# Fitting a nanobody to a helical surface of TnpV

How does a binder cover greasy side chains while satisfying the charges right beside them? This site on the TnpV protein from Ruminococcus poses that problem. Its helices display leucine, isoleucine, methionine and phenylalanine among lysine, arginine and aspartate. Shielding the first group from water is generally favorable, while burying the second without a partner is costly.

The target sequence, which may be one domain of the protein: MSESREKALLATYGEWGTRYRRYLIDHDKEKYYTLLSAGEFFNYITEINMKAEHLYDKTVRDLEAKKQITTELKKSDPNLWQNKMNAIEKQAEEFVLRMMILSEK

The starting nanobody (VHH), 124 residues long: QVQLVESGGGSVQAGGSLRLSCAASGSISSFYAMAWFRQAPGKGREGVAVISVVKRYADAVKGRFTISQDNAKNTLYLQMNSLKPEDTAMYYCAAADGLVTVRRFIRTGDLDYWGQGTQVTVSS

A model of the two together, with the target as the first chain:
């Protein structure tokens, strides 16, 4: 089942790692199979996932500071706070994807 | 205030190897990216390699150069193999601490901190 396999991949490699695995399969099969045959694929992808998670978290924190999205705002206007958080989370996701060299436009 | 200090430059014959190091005064794991740039006499500064989530290289050095980092030592490396006279340049370490616009390859304007450079000279 496609959904069950996706859940297994996410549990194994994480969200960013699962997306990078797909990128290698689609755009760099030589690297994909080289890492598999050397027994290094899991460590490579999970390292990328860990780096991407850290970059995402840093990007969100930096955008929160830059846009002054604070705990005080969350208390005083939770709907505005949520809208601003959604926007910066989307921006952070797009940035991390570009840093992973998934696609440049 | 972050300081970046390059070392490992020098003179080598074509076909030789050098390993550049860049020591950082702060934690390198907190940067969005680190990179090596180079500038040959009379030319603009150009990107050589960048490391962030993944590694990327200029076409001219792919397969010959390897960028890496050691977070415990706060050090960035550039292993340069099969060196050519065209690799002769001042090599600079750089780091991005703020958001960058990532395109096909990283540009000088994307970097917030720069080292003083280390000279690499490759004779034929």

All structures and outcomes here are computed rather than measured, and each effect comes from comparing predicted interfaces. Every design is made from and judged against the best so far, called the parent. Numbering is sequential along each chain and follows no antibody scheme. CDR1, CDR2 and CDR3 are the nanobody's binding loops.

## V100I and R103D

Q: In the binder's CDR3, V100 only grazes target F95 and M99, and R103 brushes target E104. What do V100I and R103D do together?

A: The design comes out far ahead in the prediction and becomes the parent. I100 now packs against target F95 and M99, while D103 has only faint contact with target L102 and K105. Isoleucine's extra carbon plausibly closes a hydrophobic gap, though the charge reversal may also contribute.

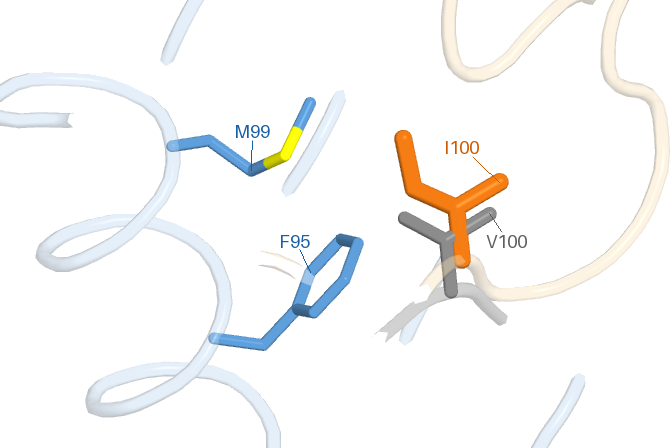
V100I beside target F95 and M99, with the old side chain in gray, the new one in orange and target residues in blue. These views use one predicted model apiece and draw its polar contacts as dashes; the text counts only contacts that most of the models share.

## Y32L and S52I

Q: Binder Y32, in CDR1, lies against target L55, K58, T59, D62 and F95 and hydrogen-bonds to D62. Binder S52, in CDR2, skims target K51, L55 and M99. How do Y32L and S52I fare?

A: This is a far poorer predicted binder, so the parent stays. No reliable binding pose emerges. Leucine lacks tyrosine's ring and hydroxyl, a likely cost, but the bulkier isoleucine could share the blame.

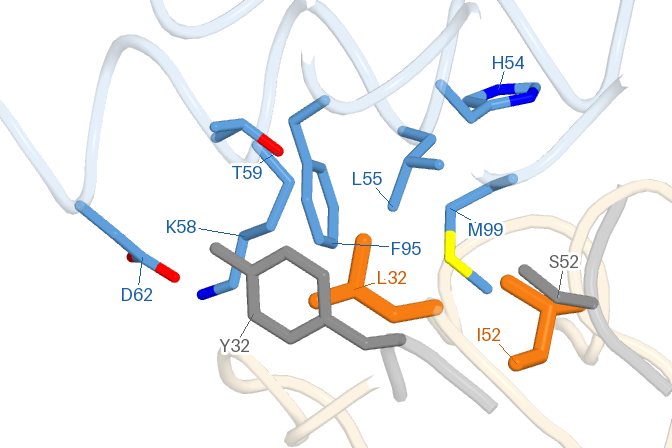
Y32L and S52I, with target residues including L55, K58, D62, F95 and M99.

## V53F

Q: Binder V53, in CDR2, nestles among target I48, K51, A52, L55 and M100. What happens with phenylalanine here?

A: The design falls far behind in the prediction and is dropped. It cannot be placed on the target with confidence. A rigid aromatic ring is probably too large for this mostly nonpolar pocket.

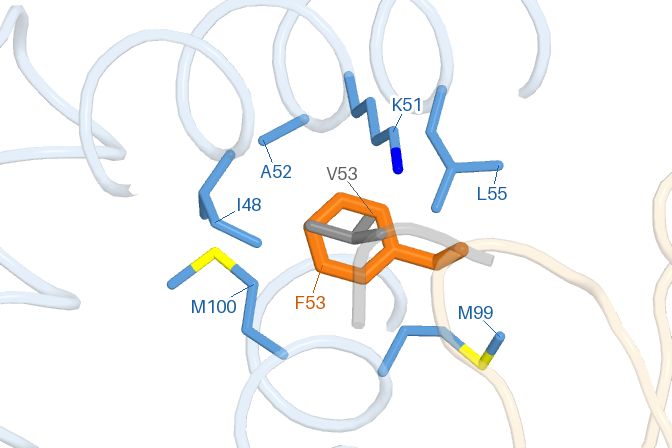
V53F amid target I48, K51, A52, L55, M99 and M100.

## V53Q and R56N

Q: Binder V53 occupies that same pocket, and its CDR2 neighbor R56 rests on target S103. What follows from V53Q with R56N?

A: A much weaker binder is expected, and neither mutation is kept. The pose is too uncertain to give contacts. Glutamine's polar amide may be ill suited to the greasy pocket, although its effect cannot be separated from that of R56N.

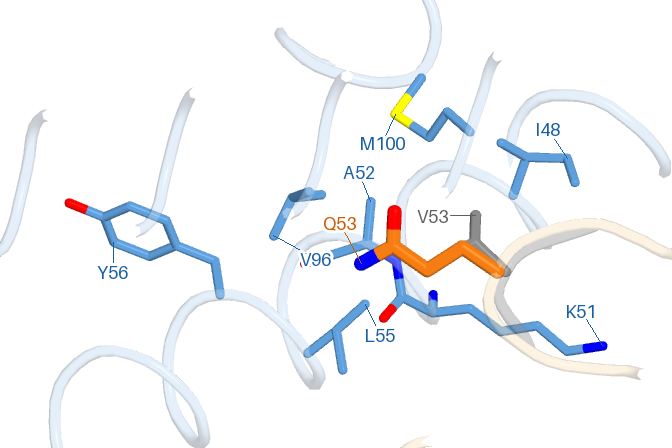
V53Q laid onto the parent's pose, near target I48, K51, A52, L55 and M100.

## V53I

Q: What if binder V53, still against target I48, K51, A52, L55 and M100, becomes isoleucine?

A: The result is a better predicted binder, and V53I is carried forward. I53 touches the same target residues as valine. It stays branched and nonpolar while adding one carbon, so it likely fills the space more completely without the bulk of phenylalanine.

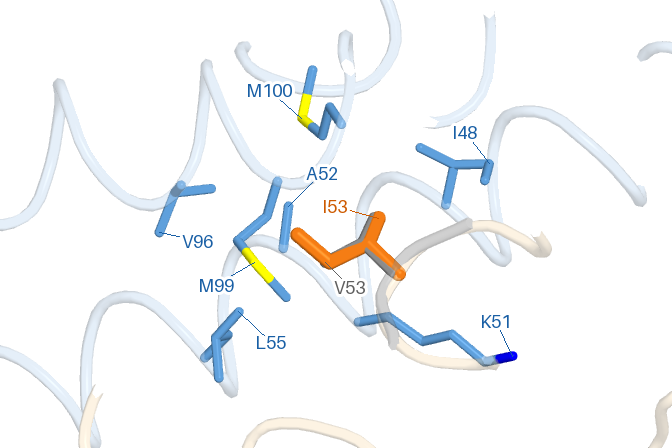
V53I with target residues including I48, K51, A52, L55 and M100.

## V54T

Q: Binder V54, in CDR2, packs against target Y20 and M100. How does the similarly shaped threonine compare?

A: It comes out behind in the prediction, so valine stays. T54 keeps contact with target M100 and hydrogen-bonds to the backbone of target M99, but no longer packs against Y20. The new bond apparently does not repay the lost nonpolar contact and the cost of pulling a hydroxyl out of water.

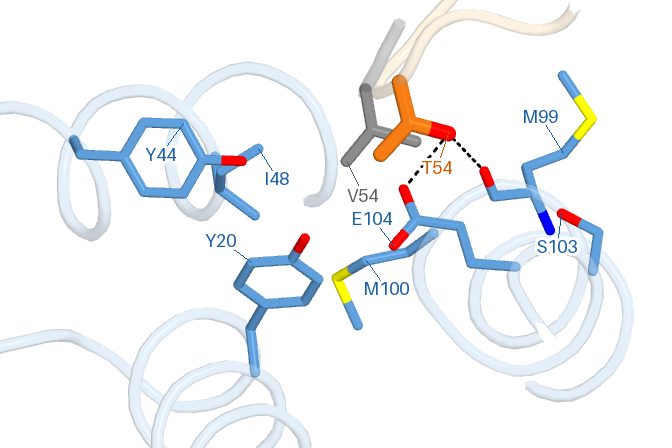
V54T with target residues including Y20, M99 and M100.

## D97P and D103Y

Q: In CDR3, binder D97 forms a salt bridge with target K58, while binder D103 lightly touches target R98 and L102. What comes of D97P with D103Y?

A: Predicted binding is far weaker, and the parent stands. No dependable pose is found. Proline removes the charge that pairs with target K58 and restricts the backbone, which could distort the loop. The tyrosine may add a penalty of its own.

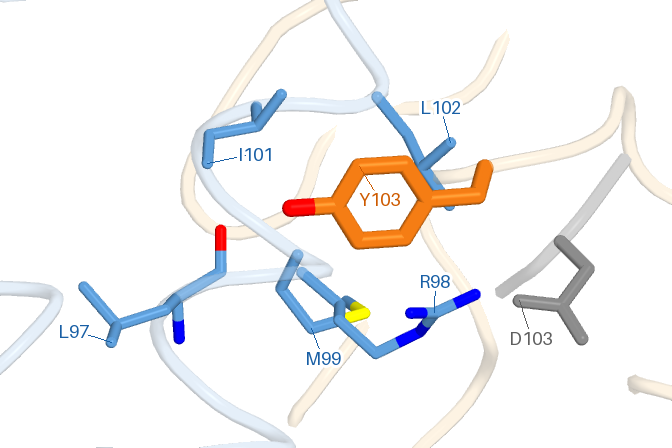
D103Y laid onto the parent's pose, near target R98, M99 and L102.

## S52D and R56K

Q: Binder S52 grazes target K51, L55 and M99, and in this parent binder R56 leans on target L102. How does CDR2 respond to S52D and R56K?

A: The design is expected to be a weaker binder and is set aside. D52 packs against target M99, while K56 hydrogen-bonds to that residue's backbone and rests on target S103. Binder V54, however, loses its packing against target M100. That loss, or a charge placed against methionine, may outweigh the new contacts.

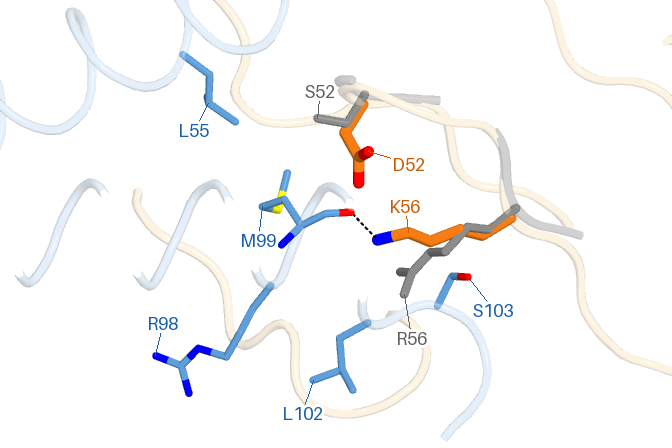
S52D and R56K with target L55, R98, M99, L102 and S103.

## D103W

Q: Binder D103 makes only glancing contact with target R98 and L102. What does tryptophan do at this CDR3 position?

A: It gives a poorer predicted binder, and aspartate is retained. Despite its size, W103 merely brushes target R98 and E104. The ring seems to find nowhere to settle, and a negative charge may be more useful near target R98.

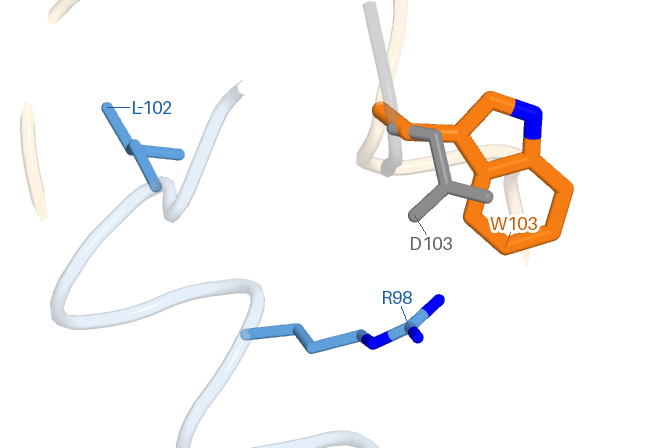
D103W beside target R98 and L102.

## Y32S and D97I

Q: Binder Y32 covers target L55, K58, T59 and F95 and hydrogen-bonds to D62, while binder D97 pairs with the charge of target K58. What is the effect of Y32S with D97I?

A: The pair lands behind the parent in the prediction and is discarded. S32 packs only against target F95, and I97 makes a backbone hydrogen bond to target K58 in place of the salt bridge. Binder L99 gains contact with target Q91, presumably too little to replace both a ring and a charge pair.

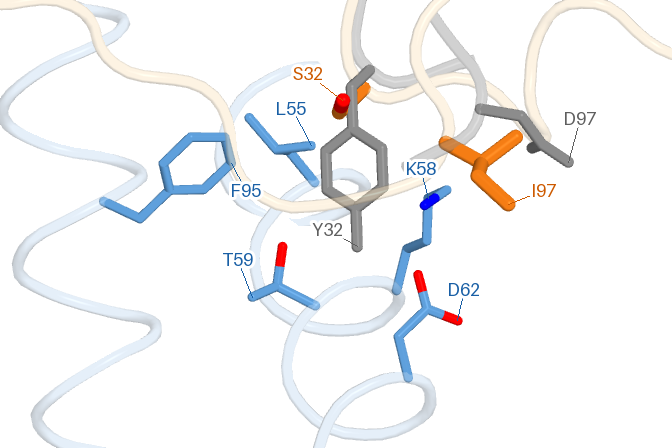
Y32S and D97I with target L55, K58, T59, D62 and F95.

## I53V and V102G

Q: Binder I53 sits among target I48, K51, A52, L55 and M100, and binder V102, in CDR3, lies on target R98, M99 and L102. Where do I53V and V102G leave the design?

A: Weaker binding is expected, so the parent is unchanged. V53 keeps the same neighbors, but G102 retains just a faint touch on target R98. The earlier comparison of valine with isoleucine suggests that the reversal costs something, and removing the side chain at 102 probably adds to it.

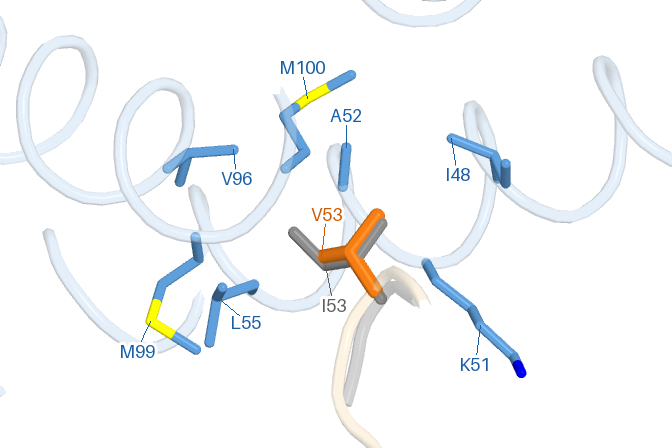
I53V among target residues including I48, K51, A52, L55 and M100.

## L99Y

Q: Binder L99, in CDR3, rests against target F95. How does tyrosine do in its place?

A: The prediction puts it far behind, and leucine remains. Y99 reaches target T59 as well as F95, yet binder V54 loses its packing against target M100. The larger side chain may shift the whole nanobody, gaining a local contact at the expense of another loop's fit.

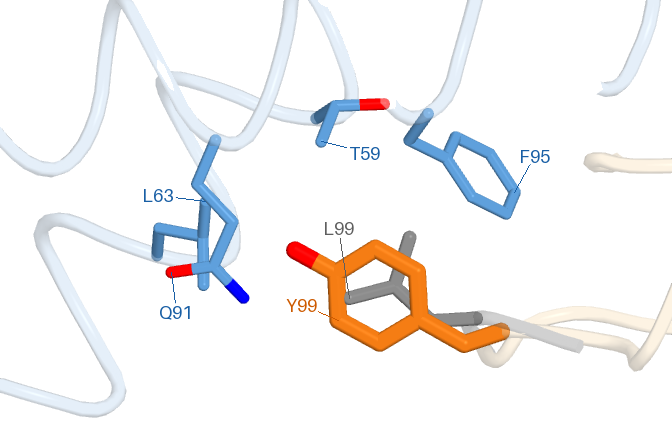
L99Y with target T59, L63, Q91 and F95.

## S30D and R104G

Q: Binder S30, in CDR1, makes a backbone hydrogen bond to target K58, and binder R104, in CDR3, just reaches target L102. What do S30D and R104G bring?

A: This design is expected to be a stronger binder and becomes the parent. D30 keeps the backbone bond and adds a hydrogen bond to target H54, while G104 has no consistent target contact. The new bond is a plausible cause, but removing an arginine near a target surface with several positive charges could also help.

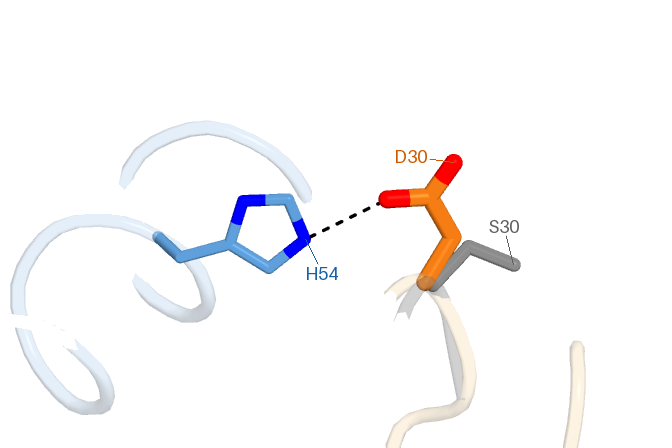
S30D beside target H54.

## F31Y and Y32F

Q: Binder F31 skims target L55, while binder Y32 packs against target L55, K58, T59, D62 and F95 and hydrogen-bonds to D62. What if F31Y and Y32F swap these CDR1 rings?

A: The swap yields a much poorer predicted binder and is not kept. F32 preserves the packing but cannot hydrogen-bond to target D62, and Y31 makes no lasting contact. Binder D30 also loses its bond to target H54, and binder D97 its backbone bond to target K58. The hydroxyl at 32 may help hold this region in register, though F31Y could also disturb it.

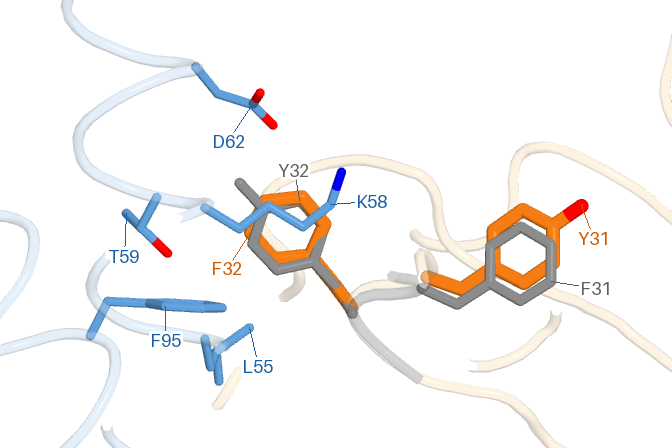
F31Y and Y32F with target L55, K58, T59, D62 and F95.

## Y32N and G104R

Q: Binder Y32 has that same packing and its bond to target D62, whereas binder G104 has no regular partner on the target. How do Y32N and G104R turn out?

A: They come out far behind in the prediction, and both are dropped. N32 packs against target L55 and hydrogen-bonds to K58, while R104 grazes target K105. Binder D30 loses its bond to target H54, and binder V102 its packing against target F95. Asparagine is probably too small to stand in for the ring, and the returning arginine may contribute.

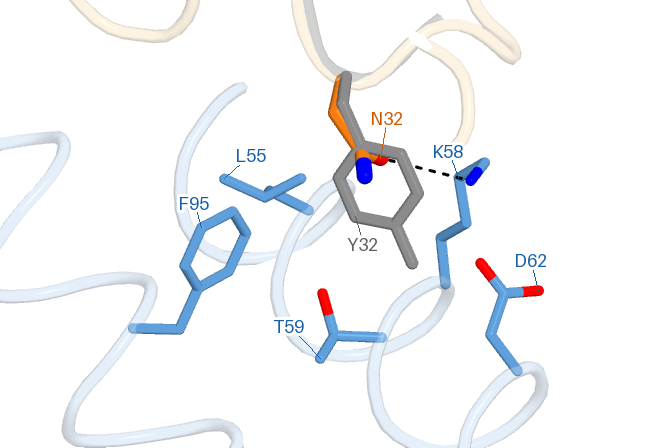
Y32N with target L55, K58, T59, D62 and F95.

## D97V and L99T

Q: Binder D97 holds target K58 through a salt bridge and a backbone hydrogen bond, and binder L99 touches target F95. What happens with D97V and L99T in CDR3?

A: The design is a poorer predicted binder, so the parent holds. V97 keeps only the backbone bond, and T99 has no stable contact. Binder I100 trades target M99 for L63, and binder V102 stops packing against target R98. Losing both a charge pair and a nonpolar contact seems to reseat the loop less favorably.

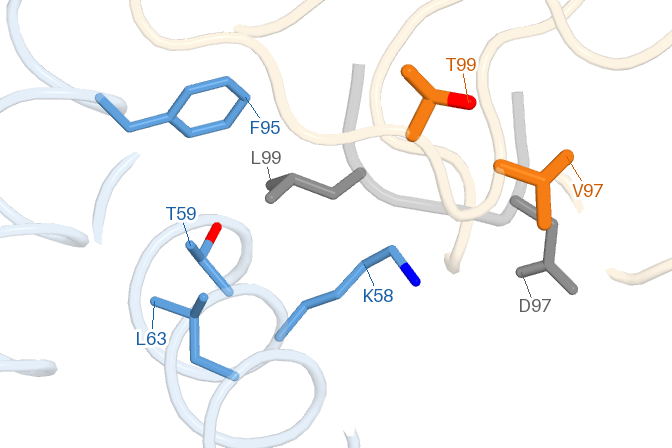
D97V and L99T with target K58, T59, L63 and F95.

## S52G and I53A

Q: Binder S52 lightly touches target K51, L55 and M99, and binder I53 packs among target I48, K51, A52, L55 and M100. What results from S52G with I53A?

A: A far weaker binder is expected, and neither mutation is adopted. G52 keeps serine's faint contacts, but A53 scarcely reaches the residues that isoleucine packs against. An underfilled pocket is the likeliest explanation, with glycine's flexibility a possible further cost.

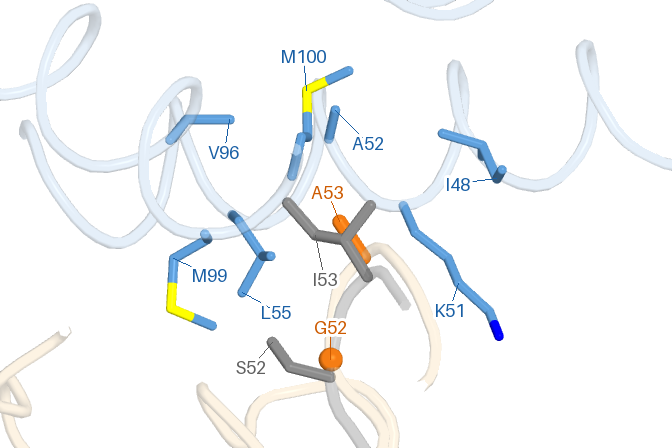
S52G and I53A with target residues including I48, K51, A52, L55 and M100.

## What this target wants from a binder

The best design overall carries S30D, V53I, V100I, R103D and R104G. It comes out far ahead of the starting nanobody in the prediction, and its interface is modelled with moderate confidence.

Its sequence: QVQLVESGGGSVQAGGSLRLSCAASGSISDFYAMAWFRQAPGKGREGVAVISIVKRYADAVKGRFTISQDNAKNTLYLQMNSLKPEDTAMYYCAAADGLITVDGFIRTGDLDYWGQGTQVTVSS

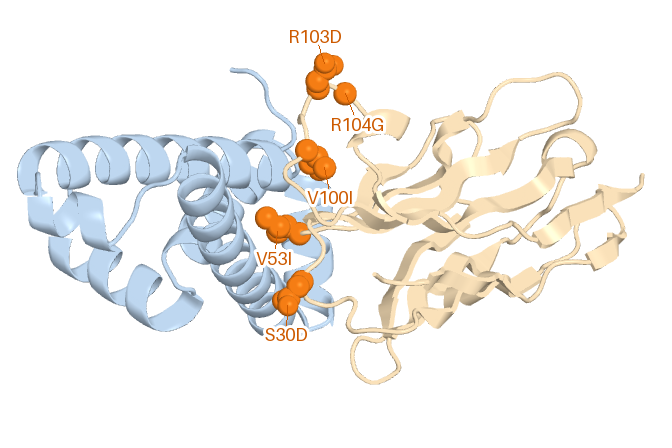
The whole final complex, with the target in pale blue, the binder in pale orange and side chains that differ from the start as orange spheres.

The predictions favor medium-sized, branched, nonpolar side chains over the target's hydrophobic surface. Binder position 53 is the clearest case: isoleucine does best among the residues tried against target I48, K51, A52, L55 and M100. Binder V54 covers target Y20, M100 and L102, while binder L99, I100 and V102 gather around target F95, the last two also reaching target M99.

At the polar part of the site, the predictions favor specific partners. Binder Y32 supplies a ring for packing and a hydroxyl for target D62, binder D97 pairs with target K58, and binder D30 bonds to target H54. These preferences are less certain, because each of those positions is only changed alongside another.

The predictions argue against aromatic replacements at binder positions 53, 99 and 103, and against threonine at 54. Designs that shrink 53 or 102, or replace Y32 or D97, also fall behind. A new contact is best judged by what happens across the whole interface, since several designs gain one while losing packing elsewhere and end up poorer predicted binders.